User: The target is the NTP pyrophosphohydrolase MazG putative catalytic core domain-containing protein, from bacteria.

Target sequence: MTNTEELIAEGLTAFTLMAHNNSRAAGWYSDLETGEALDRNVPEMMALIHSEISEALEAFRKNLKDEKLPERDGVEVELADAMIRIADLAAYLRCDIGAAVIQKMRFNKTREDHKIQNRKQGGKKF

Starting antibody Fv, numbered sequentially along each chain: VH: QVQLVQSGAEVKKPGASVKVSCKASGYNFTNSQVHWVRQAPGQGLEWMGYIINGYPWTKYNEKFKGKATMTSDTSASTAYMELSSLRSDDTAVYYCARFDPQLEALDYWGQGTTVTVSS VL: DIVMTQSPSTLSASVGDRVTITCKASQSKFNYLAWYQQKPGKAPKLLISDATSLHSGVPSRFSGSGSGTEFTLTISSLQPDDFATYFCQQSALRPLTFGQGTKLEIK

A model of the two together, with the target as the first chain:
Amino acid sequence: MTNTEELIAEGLTAFTLMAHNNSRAAGWYSDLETGEALDRNVPEMMALIHSEISEALEAFRKNLKDEKLPERDGVEVELADAMIRIADLAAYLRCDIGAAVIQKMRFNKTREDHKIQNRKQGGKKF
Amino acid sequence: QVQLVQSGAEVKKPGASVKVSCKASGYNFTNSQVHWVRQAPGQGLEWMGYIINGYPWTKYNEKFKGKATMTSDTSASTAYMELSSLRSDDTAVYYCARFDPQLEALDYWGQGTTVTVSS
Amino acid sequence: DIVMTQSPSTLSASVGDRVTITCKASQSKFNYLAWYQQKPGKAPKLLISDATSLHSGVPSRFSGSGSGTEFTLTISSLQPDDFATYFCQQSALRPLTFGQGTKLEIK
Repeated sequence: MTNTEELIAEGLTAFTLMAHNNSRAAGWYSDLETGEALDRNVPEMMALIHSEISEALEAFRKNLKDEKLPERDGVEVELADAMIRIADLAAYLRCDIGAAVIQKMRFNKTREDHKIQNRKQGGKKF
Repeated sequence: QVQLVQSGAEVKKPGASVKVSCKASGYNFTNSQVHWVRQAPGQGLEWMGYIINGYPWTKYNEKFKGKATMTSDTSASTAYMELSSLRSDDTAVYYCARFDPQLEALDYWGQGTTVTVSS
Repeated sequence: DIVMTQSPSTLSASVGDRVTITCKASQSKFNYLAWYQQKPGKAPKLLISDATSLHSGVPSRFSGSGSGTEFTLTISSLQPDDFATYFCQQSALRPLTFGQGTKLEIK
């Protein structure tokens, strides 16, 4: 792994753990009345990520600013919200998301369907 | 009163398989994580993997991929771990444990199941 | 994999002693560390989570400290019930990993 790739993987790992720790501190993993552990519904967590993307689409269509951070575009904040939710879920599932992102980016770079030459010649192969 | 009760000790010959059960009570089993930990005689603790109960989400320590298969039955509040193609070095105590996502720790453990593999 | 290295492997001590067990992680990005006590023939028991948080029902003579790569379990005044094996564990990234264990023996 290059020095830049290591920095990216380390940053994503740190982001993931921070997001998850913040969710734990905010009580998303405990019953606020009883203190008992609250296991999360993973499909529900995934649906909430989709909802942030839907909010980003709406903000884009309407060129909205964020209501809570009015100096920022709504798209920017909703995409950040989606990233935070993805990070929290990745930590909950114990994913090594930093390593996985680097591995996937390397794979995508070498895939046949990403090579510029194949795309330029695709019509001739029909 | 969270409790995890495991099935009894097993003696097996090399090449056989064994399925250990872990019955949970005193909490909501569905959506929870059950982790499996082994301890070979006179050795430390070794994490094997986990399942999220009610989903086909299972993750294994790479060392046990192909050896262990983890499943669960939410209607019986029971997690299972099957060990295949047993060898003498699979002789160990196998624990199930609940993972508490608020604590980020294994807060309740089963009593352990001794699996002995001998010819 | 995050390697967890405990020291010492064996520790001899007397009732009333202050004892310290150290756990070192091979990476310095998290404090998702737990300590467990295991007595012979018994399952491990959670003592400390999040490096420093005492689990419910654990005596206050147990404490945890540290961050990053170095973590410490301390027993301020050793009692007869405390002779056992102690394990640290990281729970941030798969595979979850334990230290090799520290056997605390009488005298």

Reply: Every structure and outcome here comes from computational prediction, not from an assay.

User: With H: and L: marking the binder's heavy and light chains, what does H:p.Ser32Lys do in the first round?

Reply: It is predicted to be severely damaging. H:Ser32, in CDR-H1, only grazes target Asp39. Lysine might seem a natural partner for that acid, yet the variant has no reliable modelled pose. The site may lack room for a long side chain.

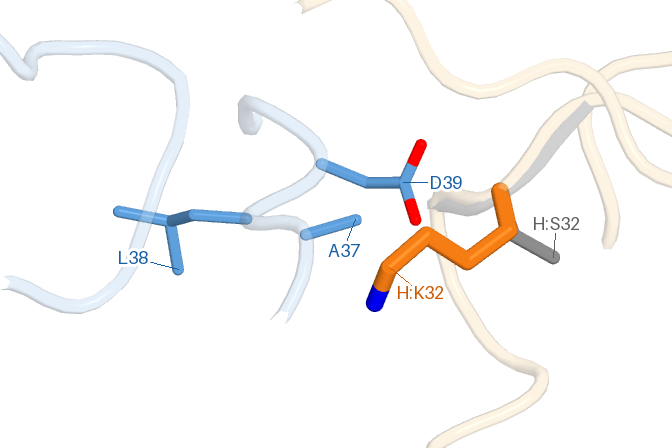
H:p.Ser32Lys is overlaid on the earlier pose, with the old side chain gray, the new one orange, and target Ala37, Leu38 and Asp39 blue. Here and below, any dashes link polar atoms that lie close in one sampled model; only those that persist from model to model count as bonds in the text.

User: How does L:p.Leu93His fare?

Reply: The prediction is strongly damaging. L:Leu93 in CDR-L3 rests against target Thr13, and with histidine the binder cannot be placed with confidence. A rigid, polar ring may be a poor substitute for aliphatic packing.

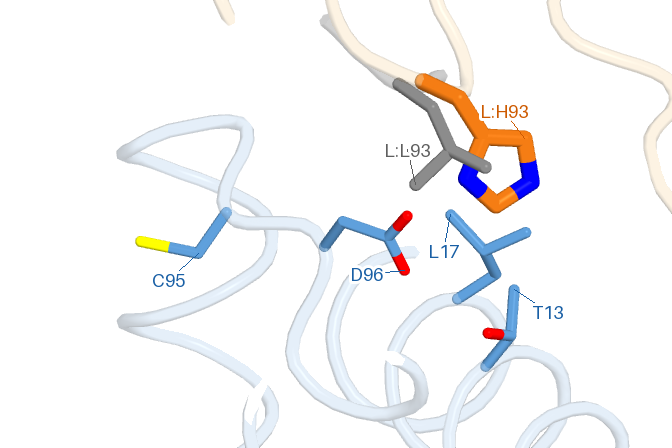
L:p.Leu93His is laid onto the earlier pose beside target Thr13, Leu17, Cys95 and Asp96.

User: And L:p.Leu93Val?

Reply: Valine is predicted to be damaging, though less so than histidine. The pose is again uncertain. Valine keeps the hydrophobic character but is shorter and branches closer to the backbone, so leucine's reach toward target Thr13 probably matters too.

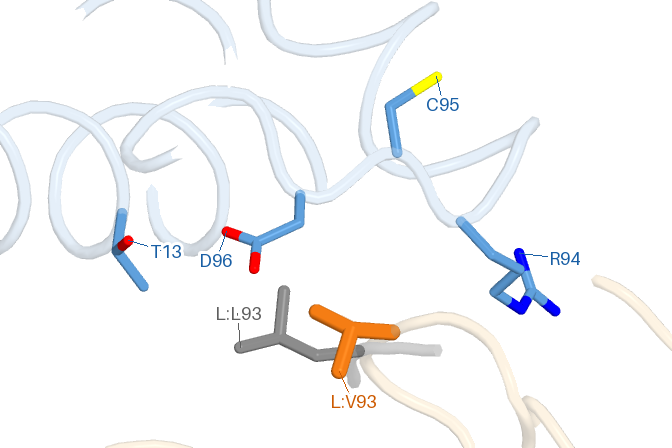
L:p.Leu93Val appears with target Thr13, Arg94, Cys95 and Asp96.

User: What about H:p.Phe99Gln?

Reply: This edit is expected to be highly damaging. H:Phe99 in CDR-H3 lies against target Arg94, while the glutamine variant yields no trustworthy pose. A flexible amide presumably cannot replace the broad aromatic surface supporting that arginine.

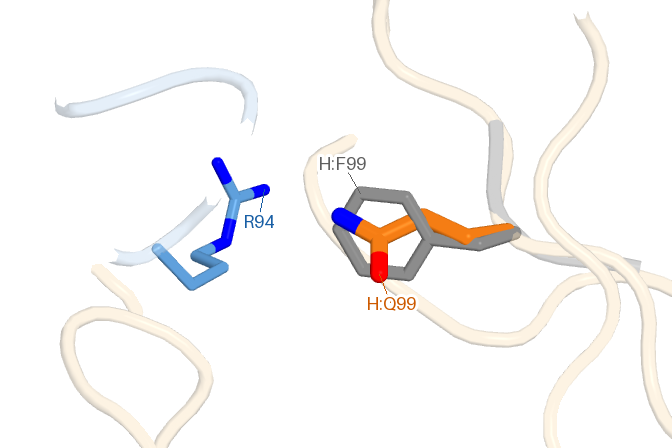
H:p.Phe99Gln is shown with target Arg94.

User: What happens with L:p.Arg94Ala?

Reply: It is predicted to be strongly advantageous and becomes the baseline. L:Arg94 in CDR-L3 packs against target Arg94 and hydrogen-bonds to its backbone, whereas alanine hardly reaches it. Elsewhere, H:Lys59 gains packing against target Arg94, and H:Asp100 against target Ala37. Removing a bulky positive side chain beside another plausibly relieves repulsion or crowding, outweighing the lost bond.

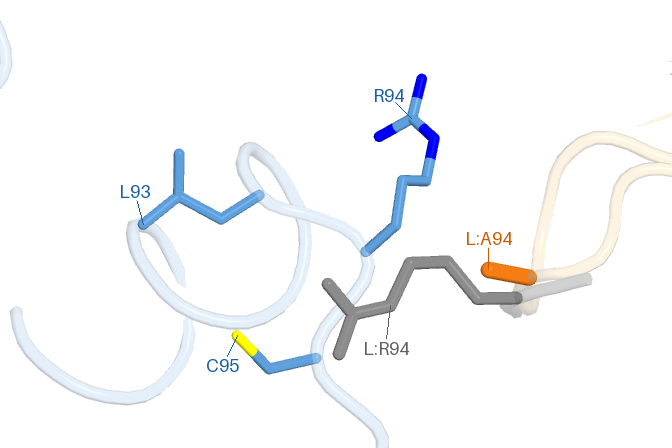
L:p.Arg94Ala is drawn with target Leu93, Arg94 and Cys95.

User: How does H:p.Pro101Leu compare with that baseline?

Reply: It comes out as severely damaging in the prediction. H:Pro101 in CDR-H3 nestles against target Tyr29 and Tyr92, and leucine leaves the binding arrangement unresolved. Proline's compact ring suits aromatic neighbours and may also hold the loop in shape.

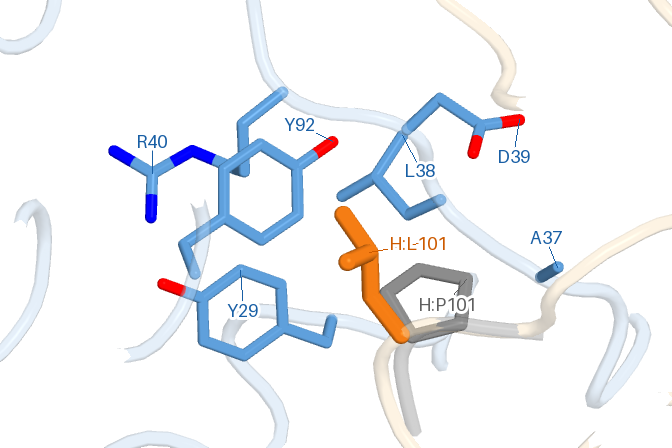
H:p.Pro101Leu is superimposed on the earlier pose near target Tyr29, Asp39 and Tyr92.

User: What does L:p.Lys29Ile do?

Reply: The edit is predicted to be advantageous, and it joins L:Ala94 in the baseline. Neither side chain at this CDR-L1 position keeps a steady target contact, but L:Leu93 gains packing against target Asp96. The effect seems indirect, perhaps because isoleucine supports the light-chain loops from within.

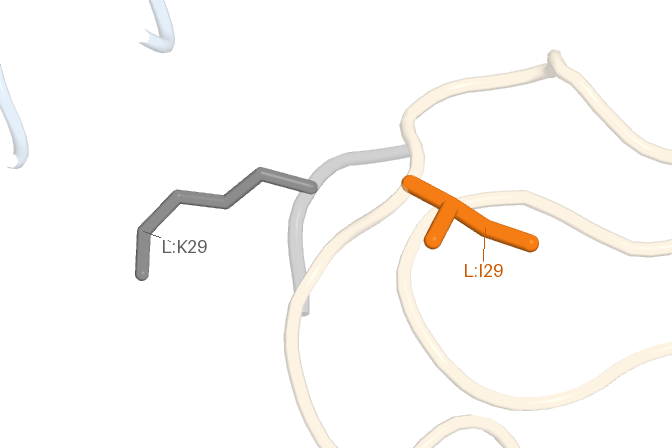
L:p.Lys29Ile is shown with the old binder laid onto the new pose and no target residue close enough to draw.

User: And H:p.Asn28Thr?

Reply: Threonine is predicted to be tolerated, with no real change, so the baseline stays. Both small polar residues merely brush target Asp39 from CDR-H1, suggesting that little depends on this contact.

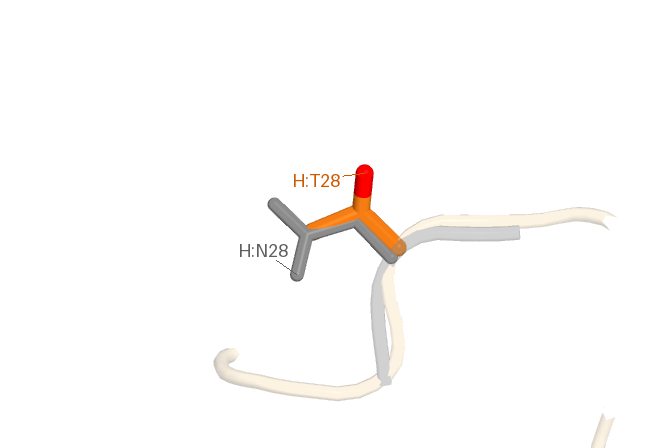
H:p.Asn28Thr appears with no target residue near enough to draw.

User: What follows from H:p.Tyr50Ser?

Reply: The predicted effect is neutral, so the edit is tolerated but not kept. H:Tyr50 in CDR-H2 hydrogen-bonds to the backbone of target Leu93 and leans on target Arg94. Serine maintains neither contact, but H:Lys59 gains a hydrogen bond to the backbone of target Arg94, which may compensate.

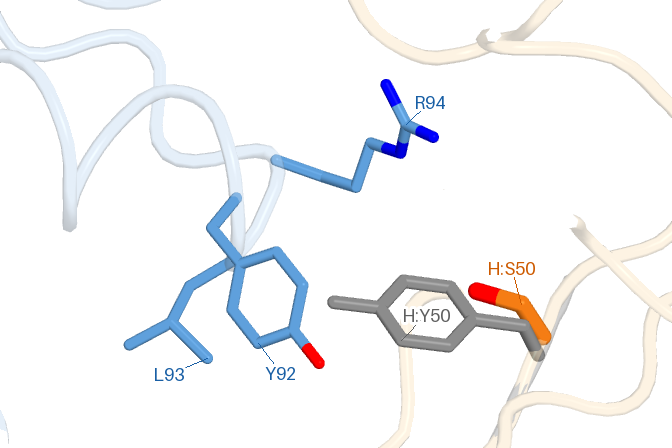
H:p.Tyr50Ser is drawn beside target Tyr92, Leu93 and Arg94.

User: How does the round with L:p.Asn31Tyr go?

Reply: Tyrosine here is predicted to be damaging. L:Asn31 in CDR-L1 hydrogen-bonds to target Asn21, while its replacement finds no lasting contact. Neighbouring L:Tyr32 also loses its packing and side-chain hydrogen bond with that asparagine. Although H:Lys59 gains a bond to the backbone of target Arg94, the larger ring appears to disturb a useful polar network.

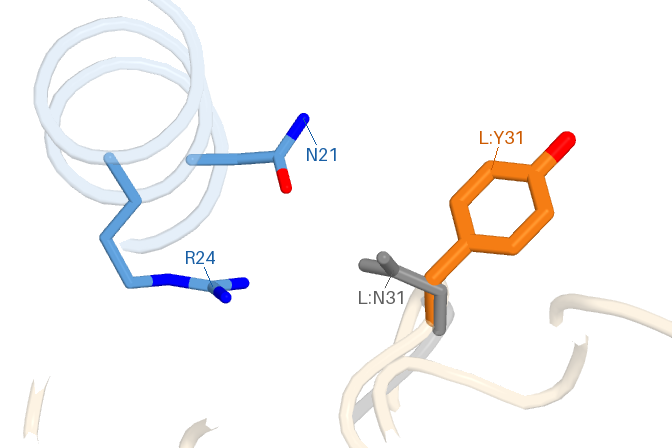
L:p.Asn31Tyr is shown with target Asn21 and Arg24.

User: What about H:p.Ser32Phe?

Reply: A damaging effect is predicted. Phenylalanine trades serine's faint touch on target Asp39 for packing against target Ala37. Meanwhile, H:Pro101 gains contact with target Asp39 but loses target Tyr92. Together with the lysine result, this suggests that bulk here unsettles the neighbouring fit.

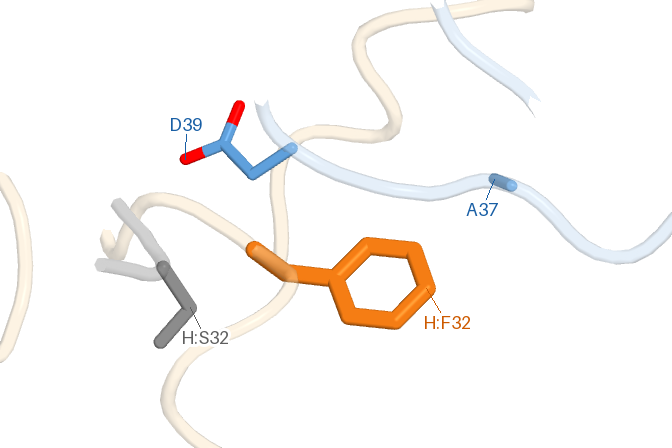
H:p.Ser32Phe appears beside target Ala37 and Asp39.

User: How does H:p.Phe99Tyr fare?

Reply: It is predicted to be tolerated, about level with the baseline, which keeps phenylalanine. Tyrosine preserves the packing against target Arg94 and adds a hydrogen bond to it. L:Ala94 also gains packing there, but the backbone of L:Ser91 loses its bond to that arginine. Given the glutamine result, the ring seems to be what counts.

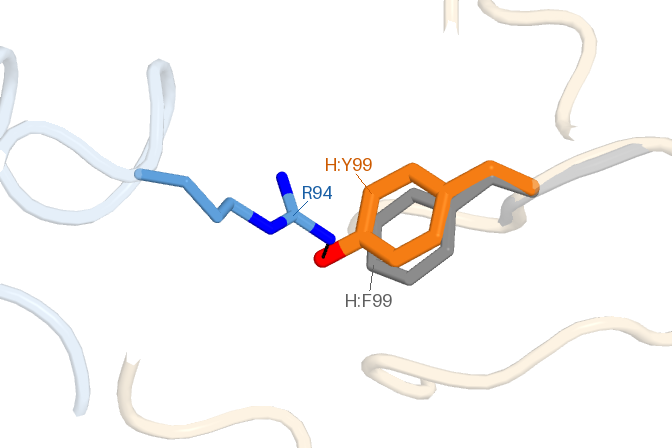
H:p.Phe99Tyr is drawn with target Arg94.

User: And L:p.His55Tyr?

Reply: This substitution is expected to be tolerated, changing little, and is not carried forward. Neither ring at this CDR-L2 position consistently touches the target, which fits the neutral result.

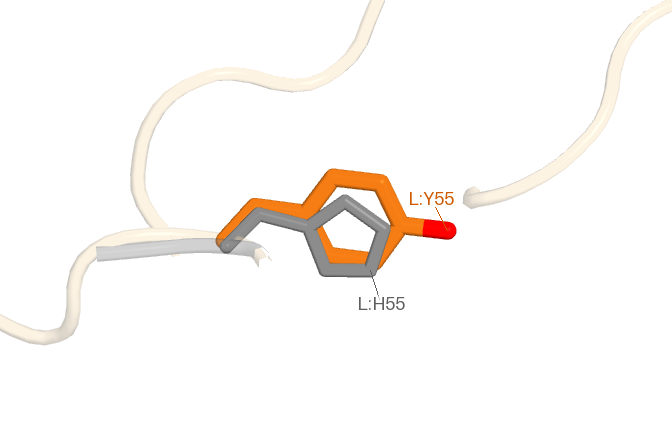
L:p.His55Tyr is shown with no target residue within drawing range.

User: What does L:p.Ala92Glu do?

Reply: It is predicted to be heavily damaging. L:Ala92 in CDR-L3 sits against target Leu17, and no dependable pose emerges with glutamate. A longer, charged side chain probably fits poorly where a methyl group meets a hydrophobic surface.

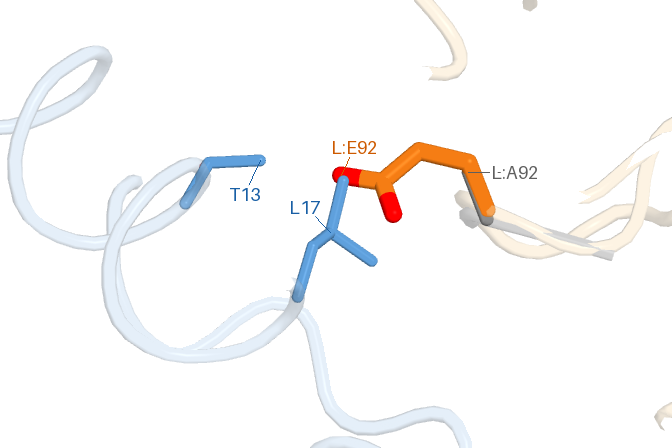
L:p.Ala92Glu is overlaid on the earlier pose beside target Thr13 and Leu17.

User: What happens with H:p.Gln33Trp?

Reply: The prediction marks it as strongly damaging. H:Gln33 in CDR-H1 only skims target Asp39 and Tyr92. Tryptophan hydrogen-bonds to target Tyr92 and packs against it and target Leu93. H:Pro101 also gains contact with target Asp39, and L:Ala94 adds packing and a backbone bond with target Arg94.

However, H:Trp57 loses target Cys95, H:Lys59 loses target Arg94, and H:Gln102 loses its bond to the backbone of target Arg24. The large ring may shift the surrounding loops, though the contacts alone do not explain so large a setback.

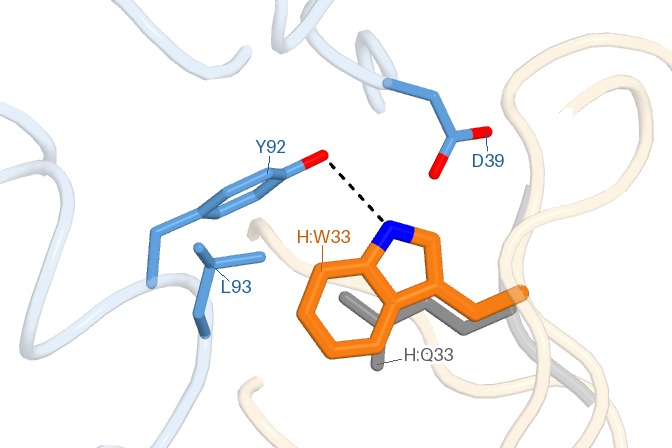
H:p.Gln33Trp appears with target Asp39, Tyr92 and Leu93.

User: Which design ranks highest overall?

Reply: The one carrying L:p.Arg94Ala and L:p.Lys29Ile, which is predicted to be far better than the start and has a confidently modelled interface.

Its sequence: VH: QVQLVQSGAEVKKPGASVKVSCKASGYNFTNSQVHWVRQAPGQGLEWMGYIINGYPWTKYNEKFKGKATMTSDTSASTAYMELSSLRSDDTAVYYCARFDPQLEALDYWGQGTTVTVSS VL: DIVMTQSPSTLSASVGDRVTITCKASQSIFNYLAWYQQKPGKAPKLLISDATSLHSGVPSRFSGSGSGTEFTLTISSLQPDDFATYFCQQSALAPLTFGQGTKLEIK

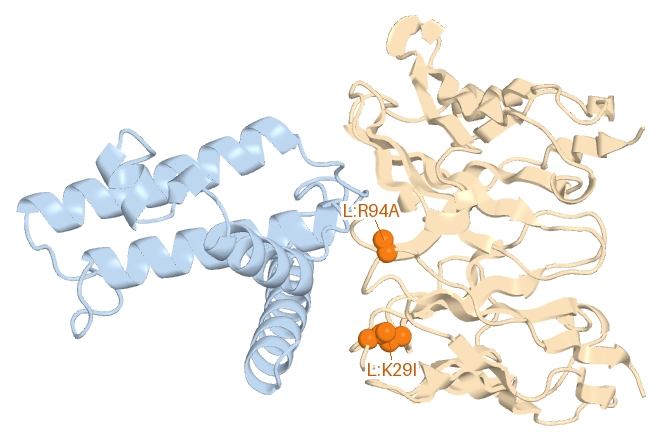
The whole final complex shows the target in pale blue, the binder in pale orange, and L:Ile29 and L:Ala94 as orange spheres.

User: What does this target want from a binder?

Reply: The predictions favor surrounding target Arg94 with an aromatic ring at H:99 and a small, uncharged residue at L:94. They also favor H:Pro101 against target Tyr29 and Tyr92, compact L:Ala92 against target Leu17, aliphatic L:Leu93 against target Thr13, and the amide of L:Asn31 at target Asn21. Away from direct contact, isoleucine is preferred to lysine at L:29, while H:28, H:50 and L:55 accept the substitutions tried.

Other modelled contacts are untested by edits. H:Glu104 and L:Asp50 form salt bridges with target Arg94 and Arg24, respectively, and H:Gln102 hydrogen-bonds to the latter. Aromatic L:Phe30 and L:Tyr32 cover target Leu17, while H:Trp57 covers target Leu93 and Cys95.

The predictions argue against arginine at L:94, glutamate at L:92, and bulky replacements at H:32, H:33 or L:31, even when these add contacts.